Side-chain preferences of a minibinder against an archaeal nicotinamide-nucleotide adenylyltransferase

A phenylalanine projects from a surface helix of the target, an archaeal nicotinamide-nucleotide adenylyltransferase, and marks a site that extends across methionine, proline and isoleucine side chains to a pair of arginines. The binder directed at this site was a three-helix protein of 73 residues. Nothing was measured at the bench: every structure and outcome came from computational prediction.

Target sequence: MKKTGDDILKKVGLYVGRFQPFHLGHLFAVKYALKRVDELIIVIGSSQKSHEPRHPFTTGERITMIVRSLEEEKIPRSSYLIVPVPDTEVHPTWVSLVEFMCPKFNIVFSNDPLTIRLMEESGYKVIQVPLKNREFLSGTEIRRRILKDLDWQSYVPAAVRDFIMEIDGCERIKVISKNND

Starting binder sequence: SDRRFEEFLQFAVRYEERIAQAFEDEGLDGAERALDEYEQAVRDRFGDDDDAEEARYQIRVLRDKIERLRERR

Backbone model:
């Protein structure tokens, strides 16, 4: 298969996140990207991390959150692929690892400044996703709300809310926070 | 079913994580060994079942990449 846009009619996007947890900002980004590409590669970054304050959920749990949320939204399974990518010891090799693990992709969607920089330096076009309510649509804010027993449920898809409750994920986050004091 | 799809993804991701880690730690030789293990696991669990078509596609992609990268070094 030739790696040129002229010989491939299918547009393939890439969207990277940690998804700790998958939230409404991520869902919006996936839907935004899918309006612009035929298939979307969803990269789960820091895939090796779990049971830490900033990474409470395993990759398997994050996959469940994503899949069930996209099912709720009636997004076809054939329109996306989920690929785990661990951290690298140095940032410059991370794009090479993404390129190795993923099928060919044409367009990157990201609002993360480091991801934008690394991908642009590697020659990719990067599209920033226009997000609403940004201050409430971050993994950090959602985890903070869980720790404080504030409303976090309004910021995640129903499937994510239900799954976090099913696995007792709020208690996990609270226990992990105490043990890492 | 939805359950079968989730189970397939959980299976595939475990091996994909091993491939990524082996590539990072040992380069192409490690990636190839981990890919061989993944391919065998797919055959053992799914045979020719369509449920694993995505895995077989990914395996073909990764083998082609390993071949190309070895030729350029």
């Amino acid at each position: 298969m030739k790696k040129t846009g002229d010989d491939i009619l299918k547009k393939v996007g890439l969207y990277v996140g940690r998804f700790q947890p998958f939230h409404l900002g991520h869902l919006f980004a996936v839907k935004y990207a899918l309006k612009r590409v035929d298939e979307l590669i969803i990269v789960i970054g820091s895939s090796q991390k779990s049971h830490e304050p900033r990474h409470p959920f395993t990759t398997g749990e994050r996959i469940t959150m994503i899949v069930r949320s996209l099912e709720e939204e009636k997004i076809p399974r054939s329109s996306y692929l989920i690929v785990p990518v661990p951290d690298t010891e140095v940032h410059p090799t991370w794009v090479s690892l993404v390129e190795f693990m993923c099928p060919k992709f044409n367009i990157v969607f990201s609002n993360d400044p480091l991801t934008i920089r690394l991908m642009e330096e590697s020659g990719y076009k990067v599209i920033q996703v226009p997000l609403k309510n940004r201050e409430f649509l971050s993994g950090t804010e959602i985890r903070r709300r869980i720790l404080k027993d504030l409303d976090w449920q309004s910021y995640v898809p129903a499937a994510v809310r239900d799954f976090i409750m099913e696995i007792d994920g709020c208690e996990r986050i609270k226990v992990i926070s105490k043990n890492n004091d | 079913s939805d359950r079968r799809f989730e189970e397939f993804l959980q299976f595939a991701v475990r091996y994909e994580e091993r491939i990524a880690q082996a590539f990072e730690d040992e380069g192409l030789d490690g990636a190839e060994r981990a890919l061989d293990e993944y391919e065998q696991a797919v055959r053992d669990r799914f045979g020719d079942d369509d449920d694993a078509e995505e895995a077989r596609y990914q395996i073909r992609v990764l083998r082609d990449k390993i071949e190309r990268l070895r030729e350029r070094r």

Each round applied swaps to the parent, meaning the best design up to that point, and a variant replaced the parent only when it ranked higher. All swaps refer to binder residues.

(1) The first round combined p.Glu24Phe in helix 1 with p.Tyr57Asp in helix 3. Glu24 had rested against target Thr88, while Tyr57 only grazed target Pro103. The pair was predicted to be harmless, and the parent stayed. Phe24 still met Thr88, Asp57 made no lasting contact, and binder Glu17 stopped packing against target Thr59. Neither edited position seemed to contribute much.

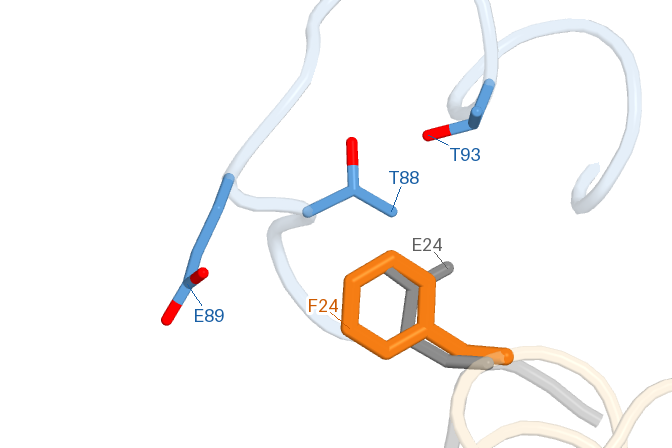
The p.Glu24Phe swap, with the old side chain in gray, the new one in orange and target Thr88, Glu89 and Thr93 in blue. Dashes in these pictures mark polar contacts in a single prediction; the description keeps to bonds found in a majority of the models.

(2) Next came p.Glu6Met in helix 1 and p.Ala31Lys in helix 2. Glu6 had formed a salt bridge with target Arg68, near the like charge of target Glu71, and Ala31 had lain against target Phe100. The variant ranked far lower and was dropped. It could not be placed reliably on the target, so its contacts were unknown. Losing the salt bridge or crowding Phe100 with a long, charged side chain could each have been responsible.

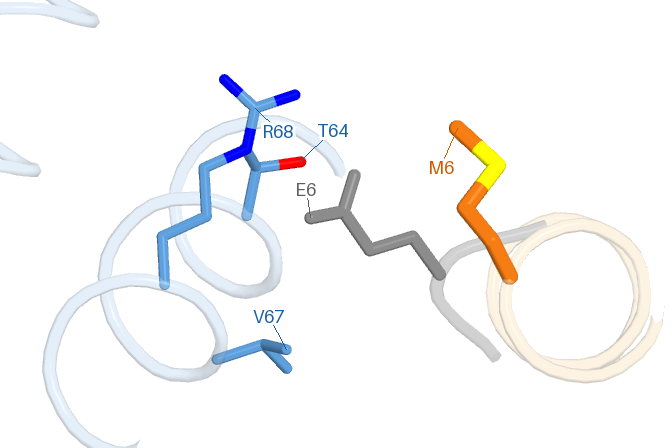
The p.Glu6Met swap, overlaid on the parent's pose, beside target Thr64, Val67 and Arg68.

(3) Helix 1 received p.Gln10Leu and p.Glu17Met. Gln10 had hydrogen-bonded to target Thr64 and the backbone of Gly60; Glu17 had hydrogen-bonded to target Thr59 and leaned on Pro84. Predicted binding was stronger, and this variant became the parent. Leu10 covered target Gly60 and Ile63, Met17 spanned target Ser47, Thr59 and Pro84, and binder Glu6 took up a hydrogen bond to Thr64. Nonpolar packing may have suited this patch because burying polar groups carries a desolvation cost, although neither swap was tested alone.

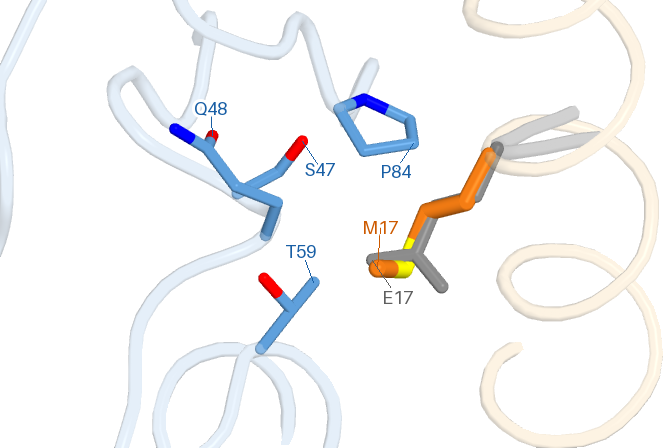
The p.Glu17Met swap among target Ser47, Gln48, Thr59 and Pro84.

(4) The swaps p.Met17Val and p.Ala31Arg altered the methionine lying across target Ser47, Thr59 and Pro84 and the alanine facing target Phe100. The calculation strongly disfavored them, and neither was kept. Val17 reached only Pro84, Arg31 still touched Phe100, and binder Phe23 picked up target Ser96. Valine was perhaps too short for its patch. However, this was also another large loss involving a long cation at position 31, so the blame could not be assigned.

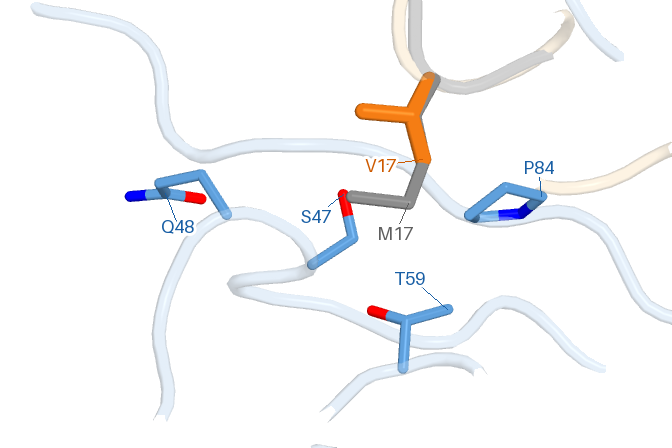
The p.Met17Val swap with target Ser47, Gln48, Thr59 and Pro84.

(5) In helix 3, p.Lys65Thr was made alone. Lys65 had lain along target Phe100 and donated hydrogen bonds to the backbone of target Glu99, Phe100 and Cys102. The swap was expected to reduce affinity greatly, so lysine stayed. Thr65 retained the packing but none of those bonds, and binder Glu6 and Leu10 also lost interactions. Carbonyls exposed at the end of a helix welcome an ammonium group, and threonine probably lacked both the reach and the charge to serve them.

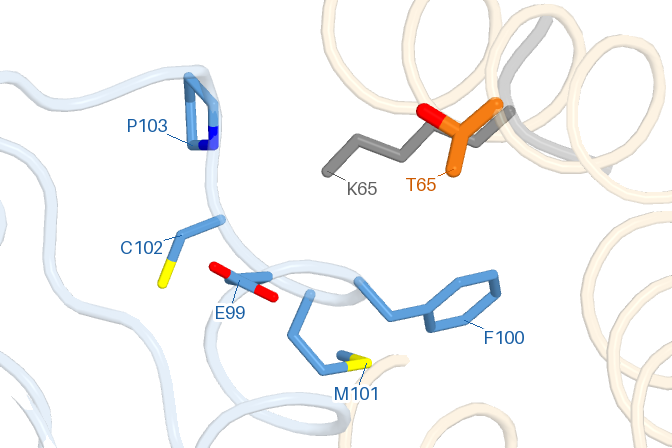
The p.Lys65Thr swap beside target Glu99 through Pro103.

(6) This round paired p.Leu9Trp with p.Phe23Ser, both in helix 1. Leu9 had contacted target Ile63, and Phe23 had nestled against target Leu97 and Phe100. Predicted binding was much weaker, and the parent was retained. No trustworthy arrangement of the complex emerged. Tryptophan may have been too bulky, or serine may have left the hydrophobic surface around Phe100 uncovered.

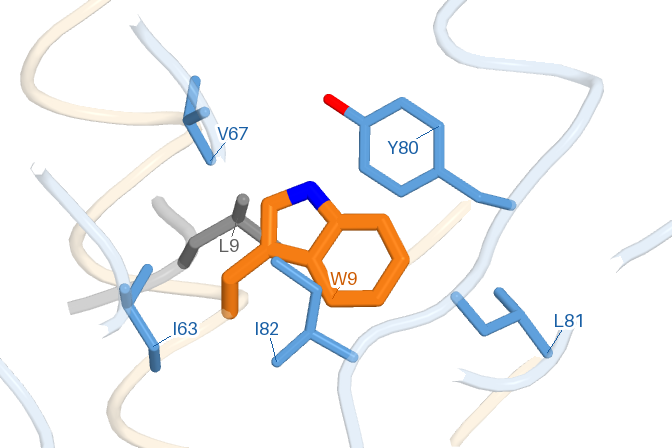
The p.Leu9Trp swap, overlaid on the parent's pose, with target Ile63, Val67, Tyr80, Leu81 and Ile82.

(7) The single swap p.Glu16Leu replaced a helix 1 glutamate that sat against target Pro84. It was favored by the calculation and carried into the new parent. Leu16 touched target Met101 as well as Pro84, and binder Gln58 came to rest on target Leu81. The likely benefit was that a hydrocarbon side chain now linked nonpolar neighbors that had offered a carboxylate no partner.

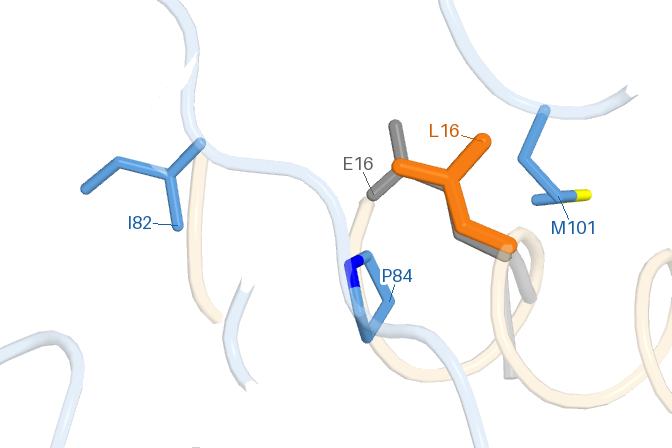
The p.Glu16Leu swap near target Ile82, Pro84 and Met101.

(8) Helix 3 was then given p.Val61Asn together with p.Lys65Thr. Val61 had brushed target Cys102 and Pro103, next to the backbone bonds made by Lys65. The variant ranked lower and was set aside. Asn61 skimmed only Pro103, and Thr65 again touched target Phe100 without hydrogen bonding. Given round 5, the missing lysine plausibly accounted for the decline; the effect of asparagine remained unresolved.

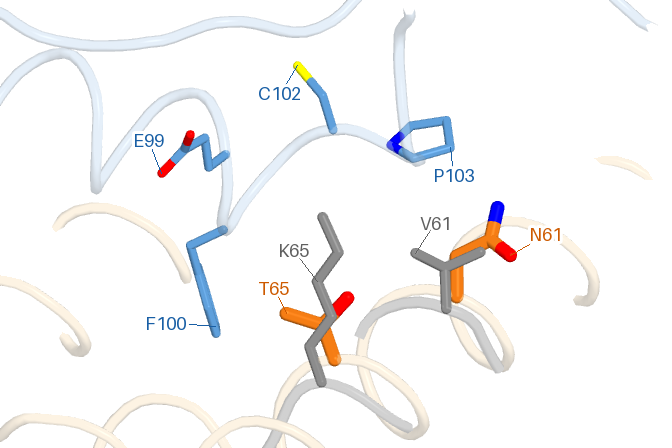
The p.Lys65Thr and p.Val61Asn swaps with target Glu99, Phe100, Cys102 and Pro103.

(9) With p.Leu9Phe, an aromatic ring replaced the leucine facing target Ile63. The swap was predicted to be harmful and was not adopted. Yet Phe9 reached target Val67 and Ile82 in addition to Ile63, while binder Phe5 and Val13 gained target Tyr80 and Thr59, respectively. The contacts did not explain the result, although a rigid ring might have fitted less comfortably than leucine.

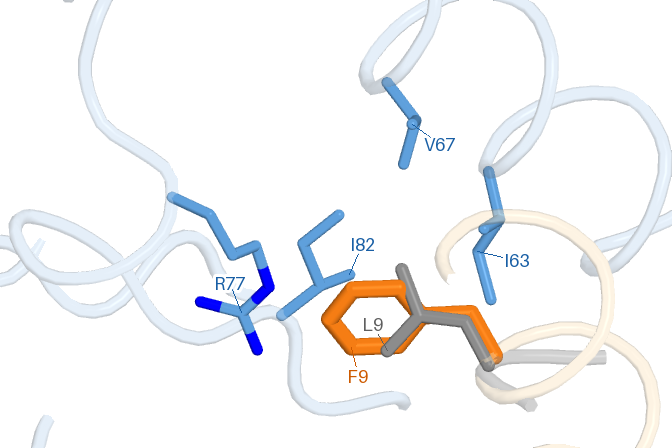
The p.Leu9Phe swap among target Ile63, Val67, Arg77 and Ile82.

(10) The swaps p.Glu54Gln and p.Glu71Asp both lay in helix 3. Glu54 had leaned on target Leu81, whereas binder Glu71 had no persistent partner on the target. Predicted binding was essentially unchanged, and the parent stood. Gln54 kept Leu81 and added a hydrogen bond to the backbone of target Tyr80; Asp71 remained out of contact. The new bond may merely have replaced one with water.

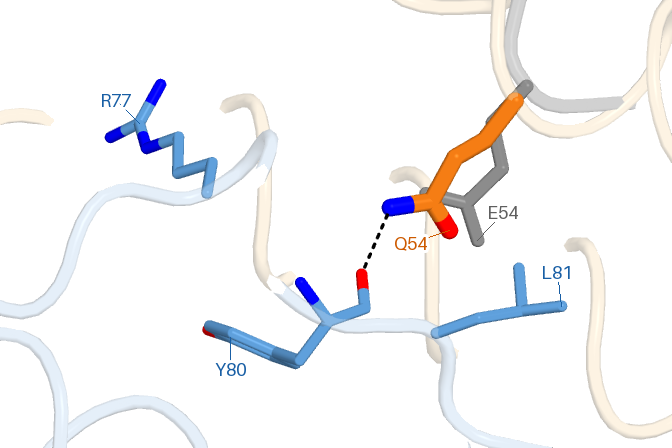
The p.Glu54Gln swap beside target Arg77, Tyr80 and Leu81.

(11) The same glutamate, resting on target Leu81, was shortened by p.Glu54Asp. The calculation was indifferent, and glutamate was retained. Asp54 still met Leu81, suggesting that this contact did not depend on exact side-chain length.

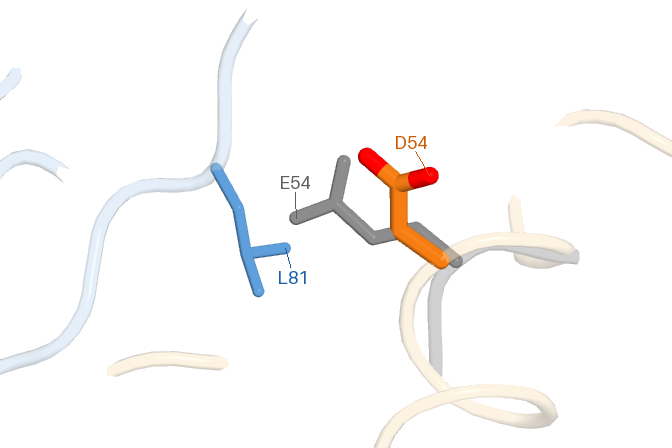
The p.Glu54Asp swap next to target Leu81.

(12) Here p.Leu16Ala accompanied p.Glu71Phe. Leu16 had bridged target Pro84 and Met101, and binder Glu71 had stood clear of the target. The pair was expected to reduce affinity and was discarded. Ala16 touched Pro84 alone, Phe71 found no partner, and binder Glu24, Tyr57 and Gln58 lost their packing on the target. Losing Met101 was the likelier cause, in agreement with round 7, though the swaps were not separated.

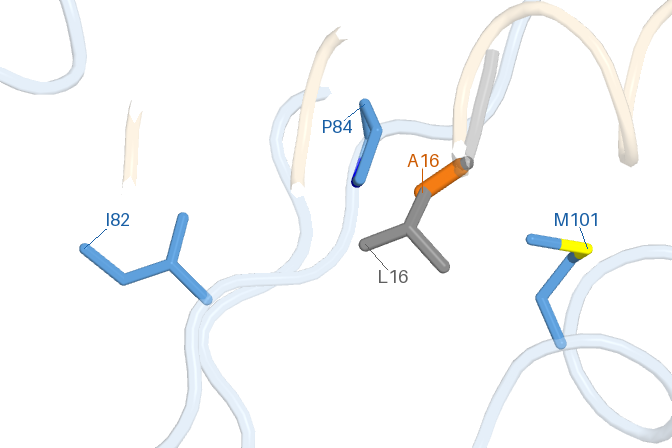
The p.Leu16Ala swap with target Ile82, Pro84 and Met101.

(13) Near the end of helix 1, p.Glu24Ala trimmed a residue that in this parent contacted target Leu97. The variant ranked about level with the parent, which was kept. Ala24 had no stable contact with the target, so the glutamate's packing appeared dispensable.

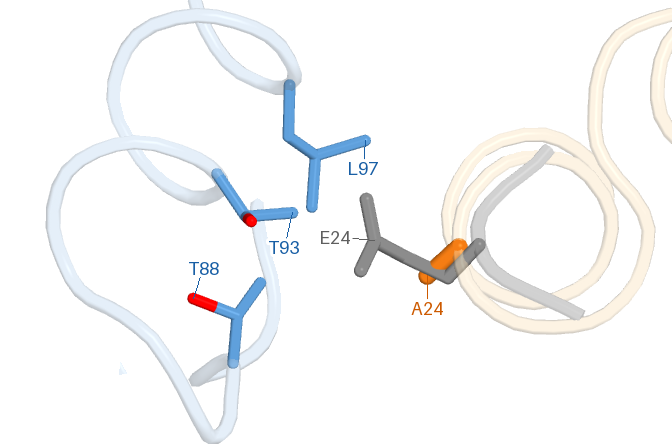
The p.Glu24Ala swap near target Thr88, Thr93 and Leu97.

(14) Neighboring turns of helix 1 were changed by p.Glu6Phe and p.Leu10Ile. Glu6 had held target Thr64 by a hydrogen bond and Arg68 by a salt bridge, while Leu10 had covered target Gly60 and Ile63. The calculation disfavored the combination, leaving the parent in place. Phe6 lay against target Thr64, Val67 and Arg68 without polar bonds, Ile10 scarcely reached Gly60, and binder Lys65 lost its bond to target Phe100. The missing charge pair, a poorer fit of β-branched isoleucine, or both could have mattered.

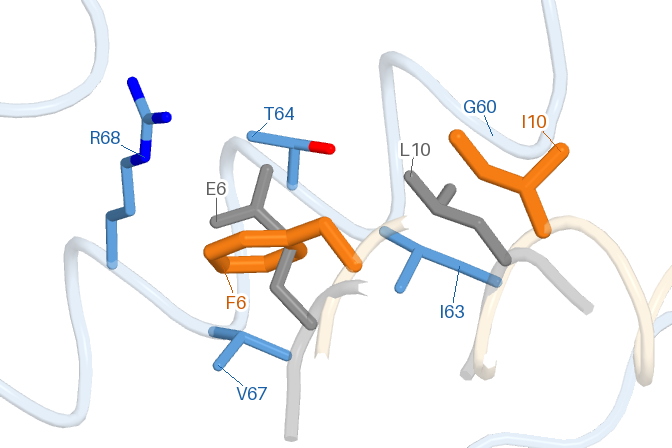
The p.Glu6Phe and p.Leu10Ile swaps with target Gly60, Ile63, Thr64, Val67 and Arg68.

(15) In helix 3, p.Ile66Val removed one carbon from a side chain adjoining target Phe100. It was predicted to be harmless but brought no gain, so isoleucine remained. Val66 still reached the ring, which apparently tolerated this small change in its nonpolar surroundings.

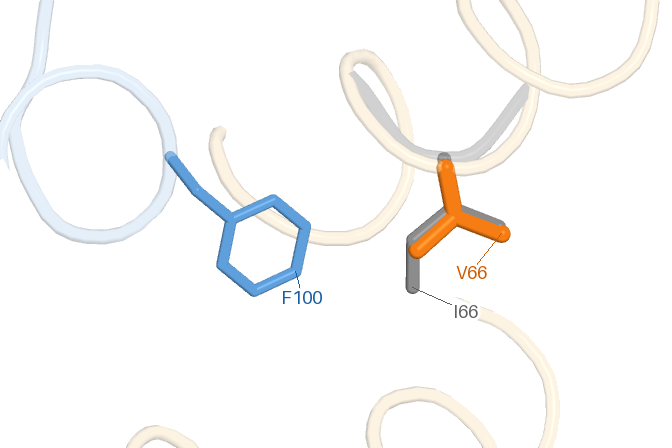
The p.Ile66Val swap beside target Phe100.

(16) The swap p.Met17His was combined with p.Arg68Pro in helix 3. Met17 had stretched over target Ser47, Thr59 and Pro84, whereas binder Arg68 had made no regular contact. Predicted binding was weaker, and both swaps were rejected. His17 hydrogen-bonded to Ser47 and touched target Gln48, but left Thr59 and Pro84. That lost packing may have been costly, although proline can also disrupt a helix without ever touching the target.

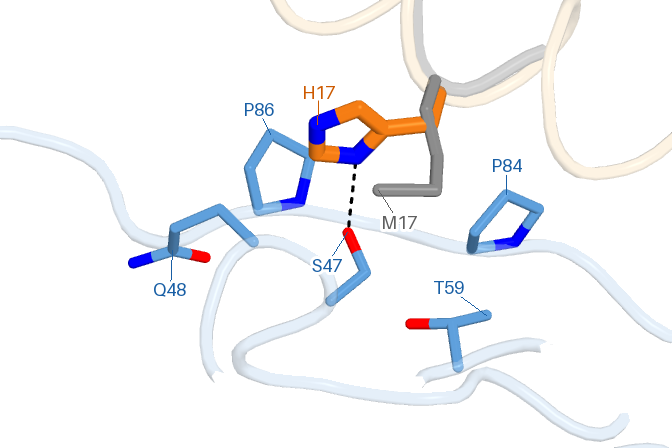
The p.Met17His swap among target Ser47, Gln48, Thr59, Pro84 and Pro86.

The best design overall was the parent established in round 7, carrying p.Gln10Leu, p.Glu16Leu and p.Glu17Met. It ranked higher than the starting binder, and its interface was predicted with confidence.

Final binder sequence: SDRRFEEFLLFAVRYLMRIAQAFEDEGLDGAERALDEYEQAVRDRFGDDDDAEEARYQIRVLRDKIERLRERR

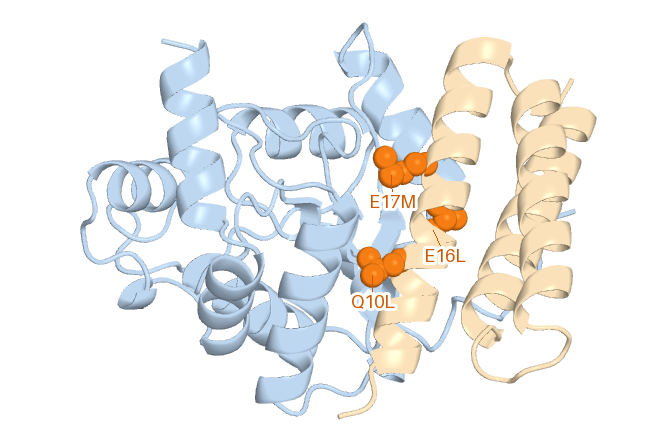
The final complex, with the target in pale blue, the binder in pale orange and side chains that differ from the start as orange spheres.

Taken together, the predictions favored a nonpolar face on binder helix 1: leucine at 9 and 10 against target Ile63, leucine at 16 between target Pro84 and Met101, and methionine at 17 across target Ser47, Thr59 and Pro84. Single swaps supported the choices at 9 and 16, whereas those at 10 and 17 rested on paired swaps. The clearest polar preference was binder Lys65, bonded to the backbone around target Phe100. Less directly, the results favored keeping binder Glu6 opposite target Thr64 and Arg68, and surrounding the Phe100 ring with binder Phe23, a small Ala31 and isoleucine or valine at 66. Binder positions 24 and 54 tolerated the swaps tried.

The predictions argued against threonine in place of Lys65 and an aromatic ring at position 9. On paired evidence, they also argued against long cations at 31, short side chains at 16, 17 or 23, and proline within helix 3. Additional contacts did not by themselves strengthen predicted binding; the favored designs covered the target's nonpolar surface with aliphatic side chains while preserving the flanking polar bonds.